# Redesigning a nanobody against a phosphopantetheine-binding protein

The target is a phosphopantetheine-binding protein from Paenibacillus.

Target sequence: MNRDQCKQQLLEVMRTKLNLHHIERLEEKMHLQEELRIDSVTLIQLLVYIELEMGYEVPDEDIEPSTFKTVEGLIDFIATLERNDLHQVSVQSNTEDKQ

Starting nanobody: QVQLVESGGGSVQAGGSLRLSCAASGNIASILEIGWFRQAPGKEREGVAALIPIVDTTYYADSVKGRFTVSLDNAKNTVYLQMNSLKPEDTALYYCAAKGNTRVNLRFTPDGFYYWGQGTQVTVSA

Computed backbone of the complex, before any changes:
Amino acid sequence: MNRDQCKQQLLEVMRTKLNLHHIERLEEKMHLQEELRIDSVTLIQLLVYIELEMGYEVPDEDIEPSTFKTVEGLIDFIATLERNDLHQVSVQSNTEDKQ
Amino acid sequence: QVQLVESGGGSVQAGGSLRLSCAASGNIASILEIGWFRQAPGKEREGVAALIPIVDTTYYADSVKGRFTVSLDNAKNTVYLQMNSLKPEDTALYYCAAKGNTRVNLRFTPDGFYYWGQGTQVTVSA
Repeated sequence: MNRDQCKQQLLEVMRTKLNLHHIERLEEKMHLQEELRIDSVTLIQLLVYIELEMGYEVPDEDIEPSTFKTVEGLIDFIATLERNDLHQVSVQSNTEDKQ
Repeated sequence: QVQLVESGGGSVQAGGSLRLSCAASGNIASILEIGWFRQAPGKEREGVAALIPIVDTTYYADSVKGRFTVSLDNAKNTVYLQMNSLKPEDTALYYCAAKGNTRVNLRFTPDGFYYWGQGTQVTVSA
């Protein structure tokens, strides 16, 4: 797993899907809430987008947003995830697809 | 906790339409995903359609795409399933189900959904 690539993907989601325009770069030691000002609702959205936009399979278990304190912790979590198989992706919404 | 109450089931001829409703109450802010499952006699419960309000995303099973639409009325805390062009194969007990926001996995299987309604019967005659 390439941590710089993961960091870049996270930044893209944060800026484009979560509209966190105040975030211009990510450093692994940054704190998600105190420095990046990502609150618990936004962190839940981010976790959903890790599956939807970044193509990882988030485990089906309770995940408290407060568990993730730093960018490093979030990248470490993503490093444990499997990639979605295209046939297993649960998001088959096709509002704009040819289907 | 969250309570879900379905309504709108009934009998209809093939080609007809029905709209199911699911009224949600209780700790609604804790819901990540809410949607519909169905179970036909002798078959396993399967996902039909769901939505994730926090990211404005919907899902549909392949068998219902283009015929069914799931939607949410935030003012009434009610999820709807509009079912058009109904087929006898759509005959089933339909359940409203919800997943809490501590379970962010997007697998569309019954195992991930904790809150369930009582079910409402839909019967489609040939």

All structures and binding changes here are computed predictions, not measurements.

## The loops facing the target's helix and acidic loop

Q: Binder I54 (numbered sequentially along the chain) sits in CDR2, resting against target I44 and Q45 and making a backbone hydrogen bond to Q45. What is the net effect of I54→F?

A: A net loss in predicted binding. The variant cannot be placed reliably on the target, perhaps because a rigid aromatic ring is too bulky for this spot on the helix. The starting design remains the template, the best design so far and the base for each new trial.

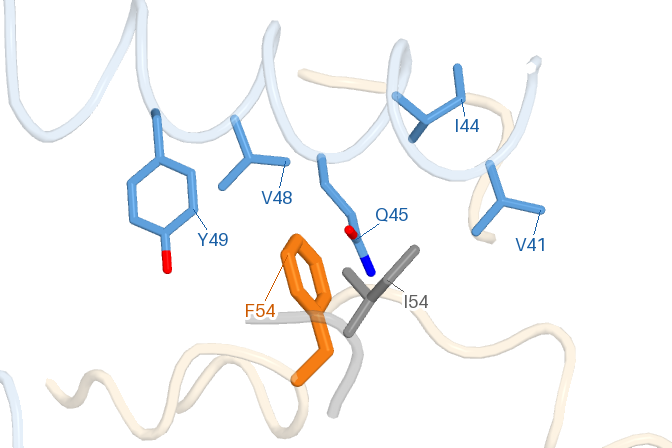
I54→F, with the old side chain in gray, the new one in orange, and target V41, I44, Q45, V48 and Y49 in blue. Dashes in these pictures mark polar contacts in a single prediction; the description keeps to bonds found in a majority of the models.

Q: In CDR3, binder L106 touches target V48, E51 and L52, and its backbone hydrogen-bonds to E51. Binder D111 has no consistent contact. Would L106→P with D111→G leave binding unaffected?

A: No, predicted binding drops, and no dependable complex emerges. Proline is the likelier cause, since it lacks both leucine's reach and a backbone NH, but the swaps are not tested separately.

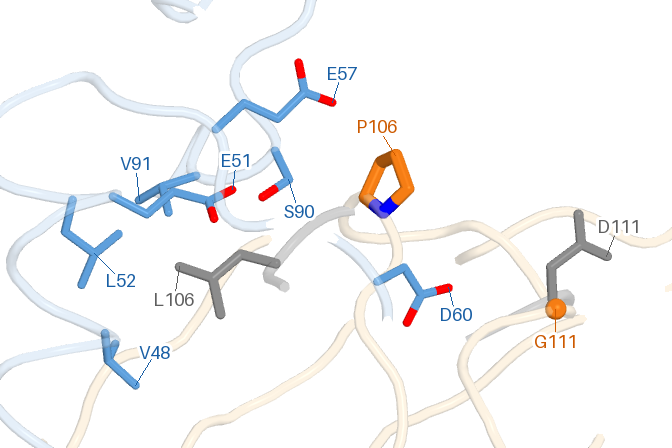
L106→P and D111→G, overlaid on the template's pose, near target V48, E51, L52 and E57.

Q: Binder L32, in CDR1, leans on target V48. Binder R103 lies along target D60, E61 and D62, forming salt bridges with the aspartates and a hydrogen bond to the D60 backbone. Any benefit from L32→D with R103→K?

A: None. The pair is a predicted liability and leaves the binding mode uncertain. Aspartate brings a charge to a hydrophobic surface, while lysine keeps arginine's charge but loses its broad hydrogen-bonding head. Either could be responsible.

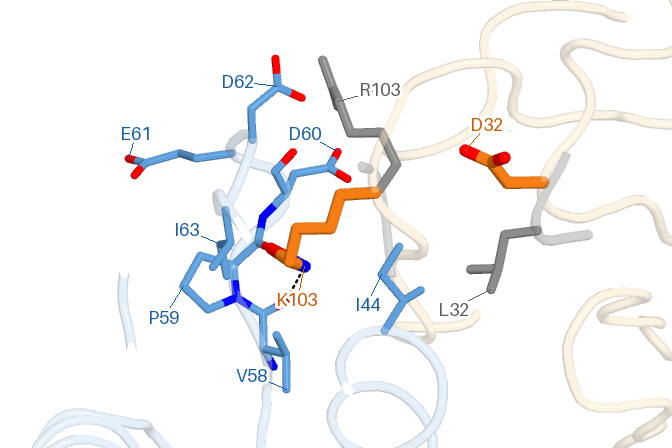
L32→D and R103→K, with target I44 and the stretch from V58 to I63.

Q: Binder N105 hydrogen-bonds to the backbone of target V58 and nestles against V58, P59 and D60. Is the N105→W variant a stronger binder than the template?

A: No, it is predicted to be weaker, with no clear docking position. Exposed backbone suits a small polar partner, and tryptophan is probably too large to take that role.

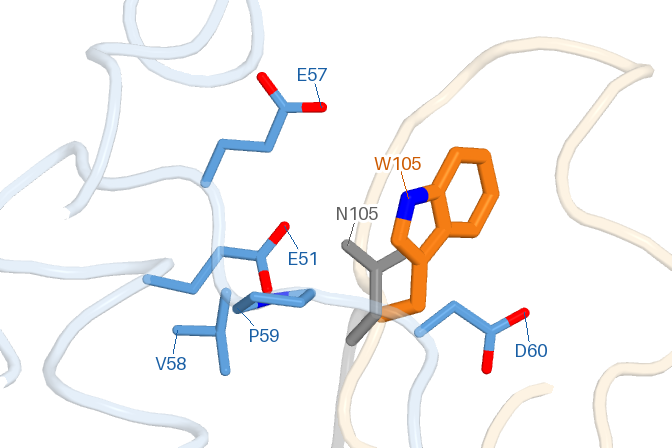
N105→W beside target E51, E57, V58, P59 and D60.

Q: Binder N101, in CDR3, only grazes target I44. What is the net effect of N101→A?

A: No net effect is predicted. Alanine makes no lasting contact with the target, which suggests that the asparagine contributes little. The template keeps N101.

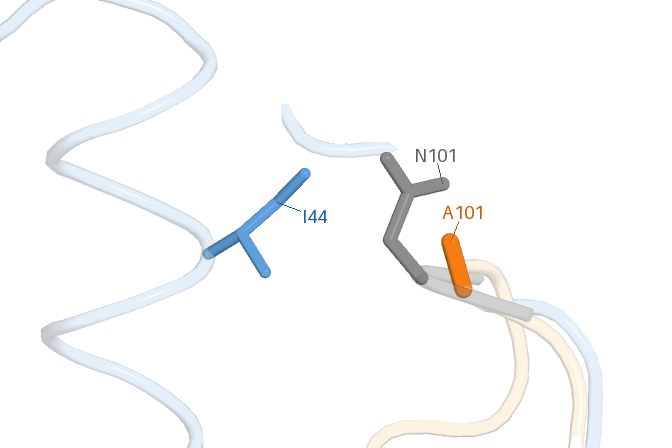
N101→A near target I44.

Q: Binder V55, in CDR2, sits against Q45, V48 and Y49 on the target helix. Is it true that V55→F would leave binding unaffected?

A: No, binding is expected to drop. The variant has no trustworthy pose to inspect, but a plausible reading is that the ring overfills a space that valine fits.

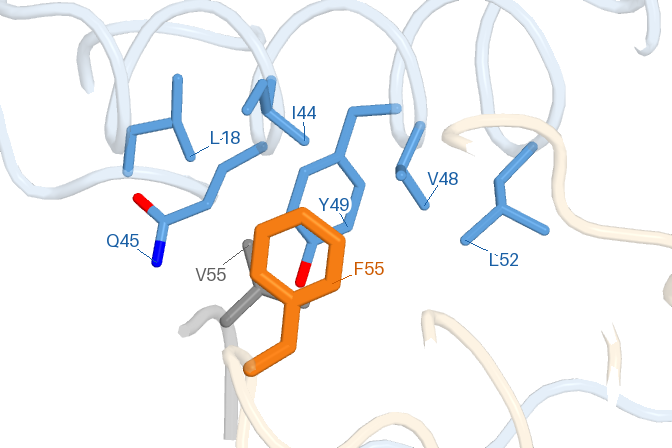
V55→F among target residues including Q45, V48, Y49 and L52.

Q: Binder I54 contacts target I44 and Q45. Binder T102 touches and hydrogen-bonds to target D62, and pairs backbone to backbone with target I63. Any benefit from I54→H with T102→Y?

A: None, as modelled binding falls and the placement becomes unreliable. Both swaps replace a branched side chain with a ring, so poor fit at either site could explain it.

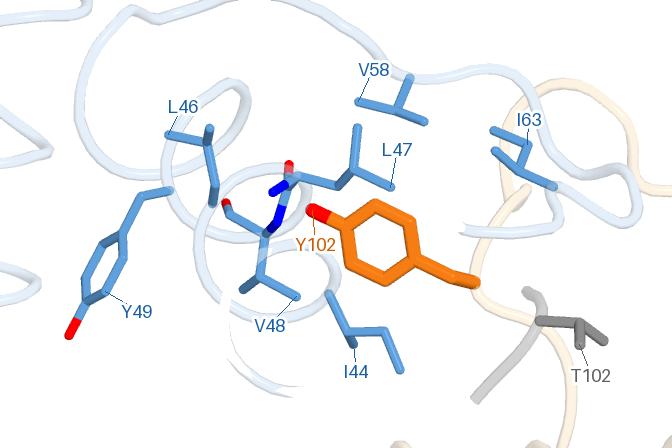
T102→Y, overlaid on the template's pose, with target residues including I44, L47, V58 and I63.

Q: Binder V55 covers target Q45, V48 and Y49. Does V55→G make a stronger binder than the template?

A: No, a weaker one in the prediction, without a well-defined complex. Glycine removes the hydrophobic side chain and may loosen the loop. With phenylalanine also unfavorable, the position seems to need something close to valine's size.

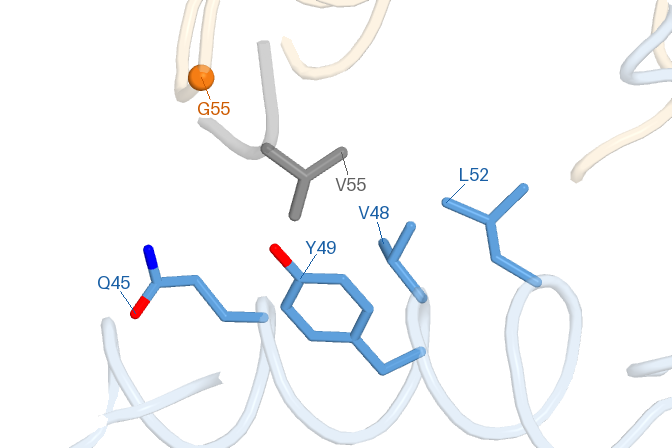
V55→G, overlaid on the template's pose, with target Q45, V48, Y49 and L52.

Q: Binder I54 reaches both I44 and Q45 of the target. What is the net effect of trimming it with I54→V?

A: Predicted binding is about the same. Valine loses the contact with target I44 but keeps the packing and backbone hydrogen bond at Q45, so a compact branched residue appears sufficient. The template stays as it is.

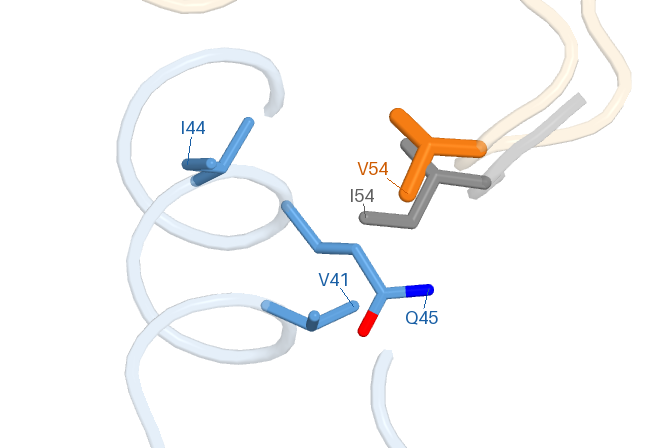
I54→V beside target V41, I44 and Q45.

Q: Binder N101 makes only glancing contact with target I44. Would N101→R leave binding unaffected?

A: No, predicted binding rises, and R101 enters the template. The arginine settles against target I44, and the nanobody shifts its pose. No salt bridge appears for it, so the gain may come from its long side chain reaching a hydrophobic surface, or from the repositioning.

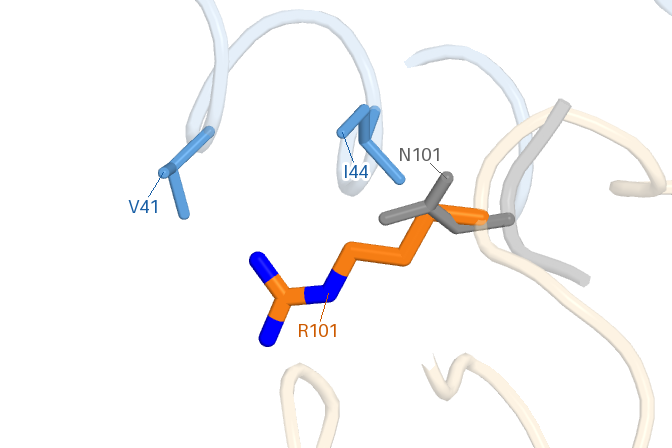
N101→R with target V41 and I44.

## The CDR2 flank and the middle of CDR3

Q: In the shifted pose, binder Y59 rests on target L52. Binder N105 still bonds to the target's V58 backbone and touches V58, P59 and D60. Any benefit from Y59→L with N105→S?

A: Yes, a predicted benefit, and both swaps are carried forward. Binder L59 meets a different hydrophobic partner, V91 on a target strand. Serine keeps the backbone bond but packs only against target D60, and binder V104 loses touch with target V48 and V58. The new strand contact may outweigh those losses, though this trial alone cannot divide the credit.

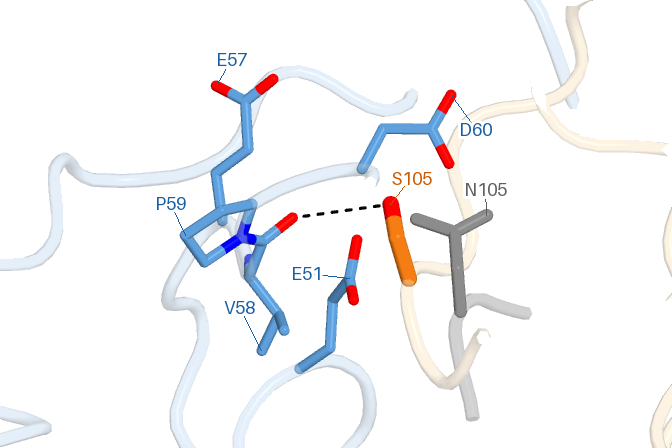
N105→S beside target E51, E57, V58, P59 and D60.

Q: Binder V55 lies against target Q45, V48 and Y49, and binder L59 against target V91. Is the variant with V55→L and L59→S a stronger binder than the template?

A: No, it is predicted to be far weaker and finds no convincing pose. Leucine may crowd the helix, while serine offers little to a hydrophobic partner. The damage could come from either or both.

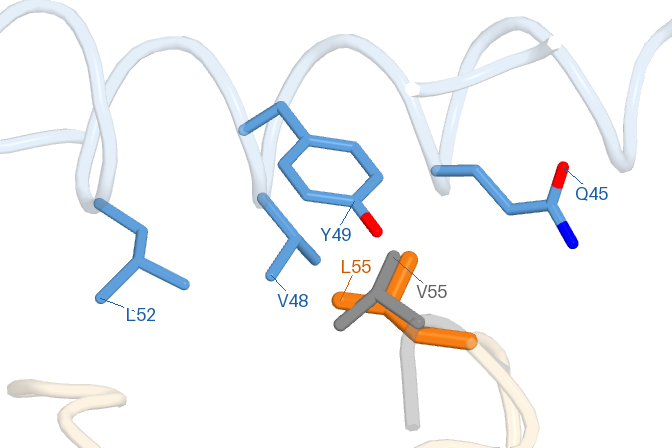
V55→L with target Q45, V48, Y49 and L52.

Q: Binder V104 touches target L47, while binder R107 forms a salt bridge with target E57 and rests on target D60. What is the net effect of V104→T with R107→Q?

A: A large net loss in computed binding, with the complex no longer well defined. Threonine puts a hydroxyl into a hydrophobic contact, and glutamine removes the charge needed for the salt bridge. Both are plausible costs, and neither is isolated.

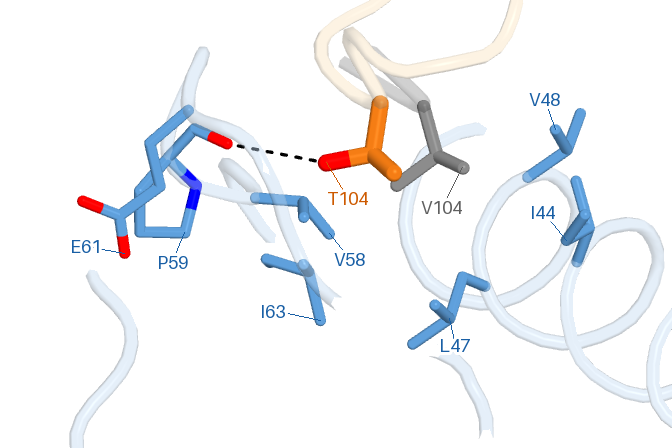
V104→T among target residues including L47, V48, V58 and I63.

Q: Binder S105 bonds to the backbone of target V58 and touches target D60. Is it true that the reversal S105→N would leave binding unaffected?

A: No, binding is predicted to rise, and N105 returns to the template. It keeps serine's contacts and adds a hydrogen bond to target E57, probably because the amide reaches farther. Binder V104 regains target V58, although binder R103 loses its salt bridge to target D62.

The template now differs from the earlier N101→R design only by Y59→L, so the leucine accounts for the predicted gain between them.

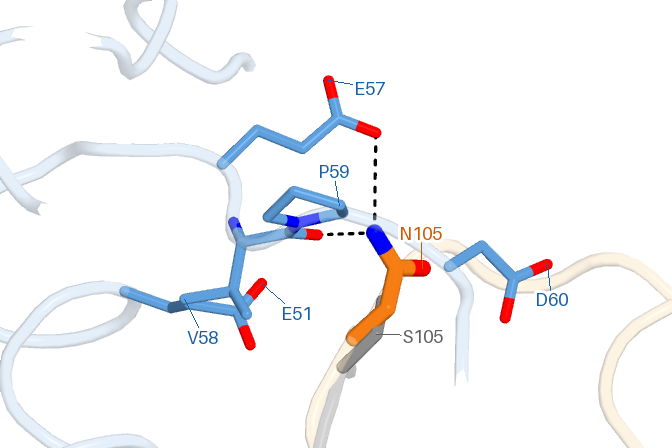
S105→N beside target E51, E57, V58, P59 and D60.

## Along the target's strand and acidic loop

Q: Binder D56 hydrogen-bonds to target T95, while binder L59 has no persistent contact in this template. Any benefit from D56→H with L59→V?

A: None. The pair is a predicted liability. Binder H56 pairs its backbone with that of target N94, and binder V59 touches target V89 and V91. These contacts look reasonable and do not explain the decline.

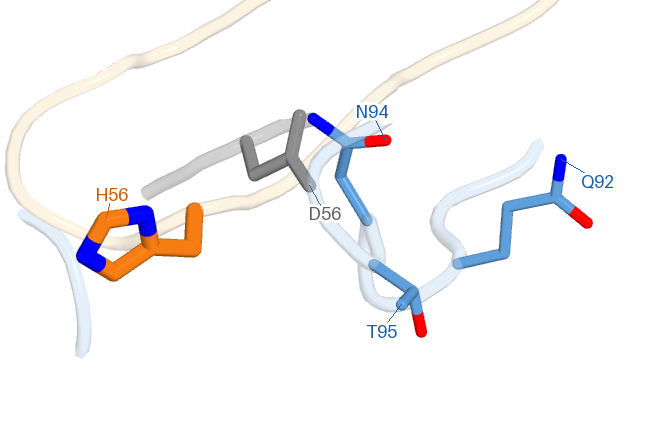
D56→H with target Q92, N94 and T95.

Q: Binder T102 packs against and hydrogen-bonds to target D62, and shares a backbone bond with target I63. Is the T102→P variant a stronger binder than the template?

A: No, it is modelled as far weaker. Proline merely brushes target E61. Its neighbors suffer too: binder V104 loses target V58, and binder N105 loses its hydrogen bonds to target E57 and V58. In this sequence context, the rigid ring seems to disturb how CDR3 lies along the acidic loop.

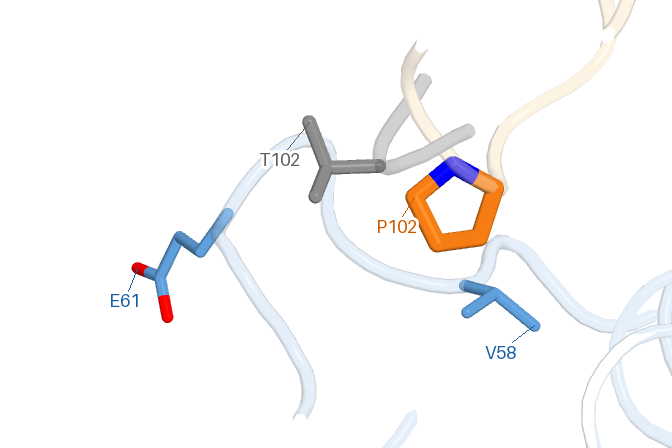
T102→P, with the old binder overlaid on the new pose, near target V58 and E61.

Q: Binder T58 only skims target S90 and Q92. What is the net effect of T58→R?

A: No net change is predicted, and the swap is not kept. Arginine makes a backbone-to-backbone bond with target Q92 and a hydrogen bond to target N94. Such polar contacts may do little more than replace bonds to water.

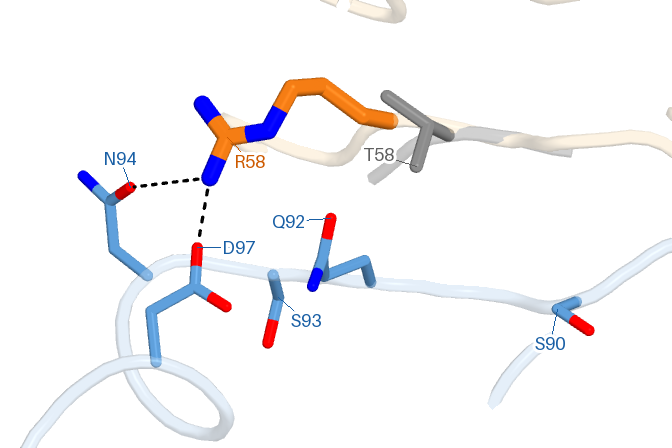
T58→R with target S90, Q92, S93, N94 and D97.

Q: Binder E33, in CDR1, has no regular target contact, while binder T102 engages target D62 and the I63 backbone. Would E33→M with T102→P leave binding unaffected?

A: No, predicted binding rises, and both swaps join the template. Proline now rests on target D62 and keeps the backbone bond with I63. Binder I52 gains contact with target L52, binder R103 trades packing on target D62 for a salt bridge to it, and binder L32 leaves target V48.

Since proline alone fares so poorly on the same template, E33→M makes the difference, despite having no stable target contact itself. It may change how the binder's loops settle together. Methionine is not tried alone, so whether proline adds anything is unknown.

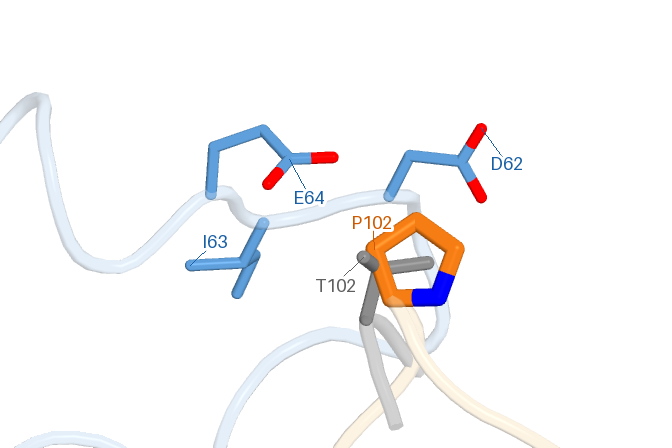
T102→P with target D62, I63 and E64.

## The whole interface

The best design carries E33→M, Y59→L, N101→R and T102→P, and its predicted binding is far better than the starting design's, with a confidently modelled interface.

Final nanobody: QVQLVESGGGSVQAGGSLRLSCAASGNIASILMIGWFRQAPGKEREGVAALIPIVDTTLYADSVKGRFTVSLDNAKNTVYLQMNSLKPEDTALYYCAAKGRPRVNLRFTPDGFYYWGQGTQVTVSA

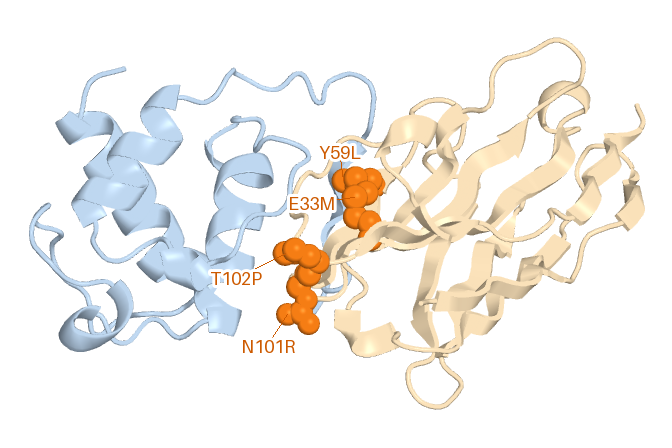
The final complex, with the target in pale blue, the binder in pale orange, and side chains that differ from the start as orange spheres.

On the target helix, the predictions favor aliphatic binder side chains of the right size: isoleucine or valine at 54, valine at 55 and 104, and leucine at 106. Position 101 benefits from arginine, which reaches target I44.

Along the target's acidic loop, they favor positive charge and backbone hydrogen bonds. Binder R103 pairs with target D60 and D62, binder R107 with target E57, and binder N105 bonds to target E57 and the V58 backbone. Binder position 102 should preserve its backbone bond to target I63, using threonine, or proline accompanied by M33.

Along the target's strand, leucine is favored over tyrosine at binder position 59. It meets target V91 in the final model, where binder D56, T58 and Y60 pair their backbones with target N94, Q92 and S90.

The predictions argue against bulky rings at binder positions 54, 55 and 105, glycine at 55, and proline at 102 while E33 remains. Polar swaps at 32 and 104, proline at 106 and replacing R103 or R107 also look risky, though each is seen only alongside another swap.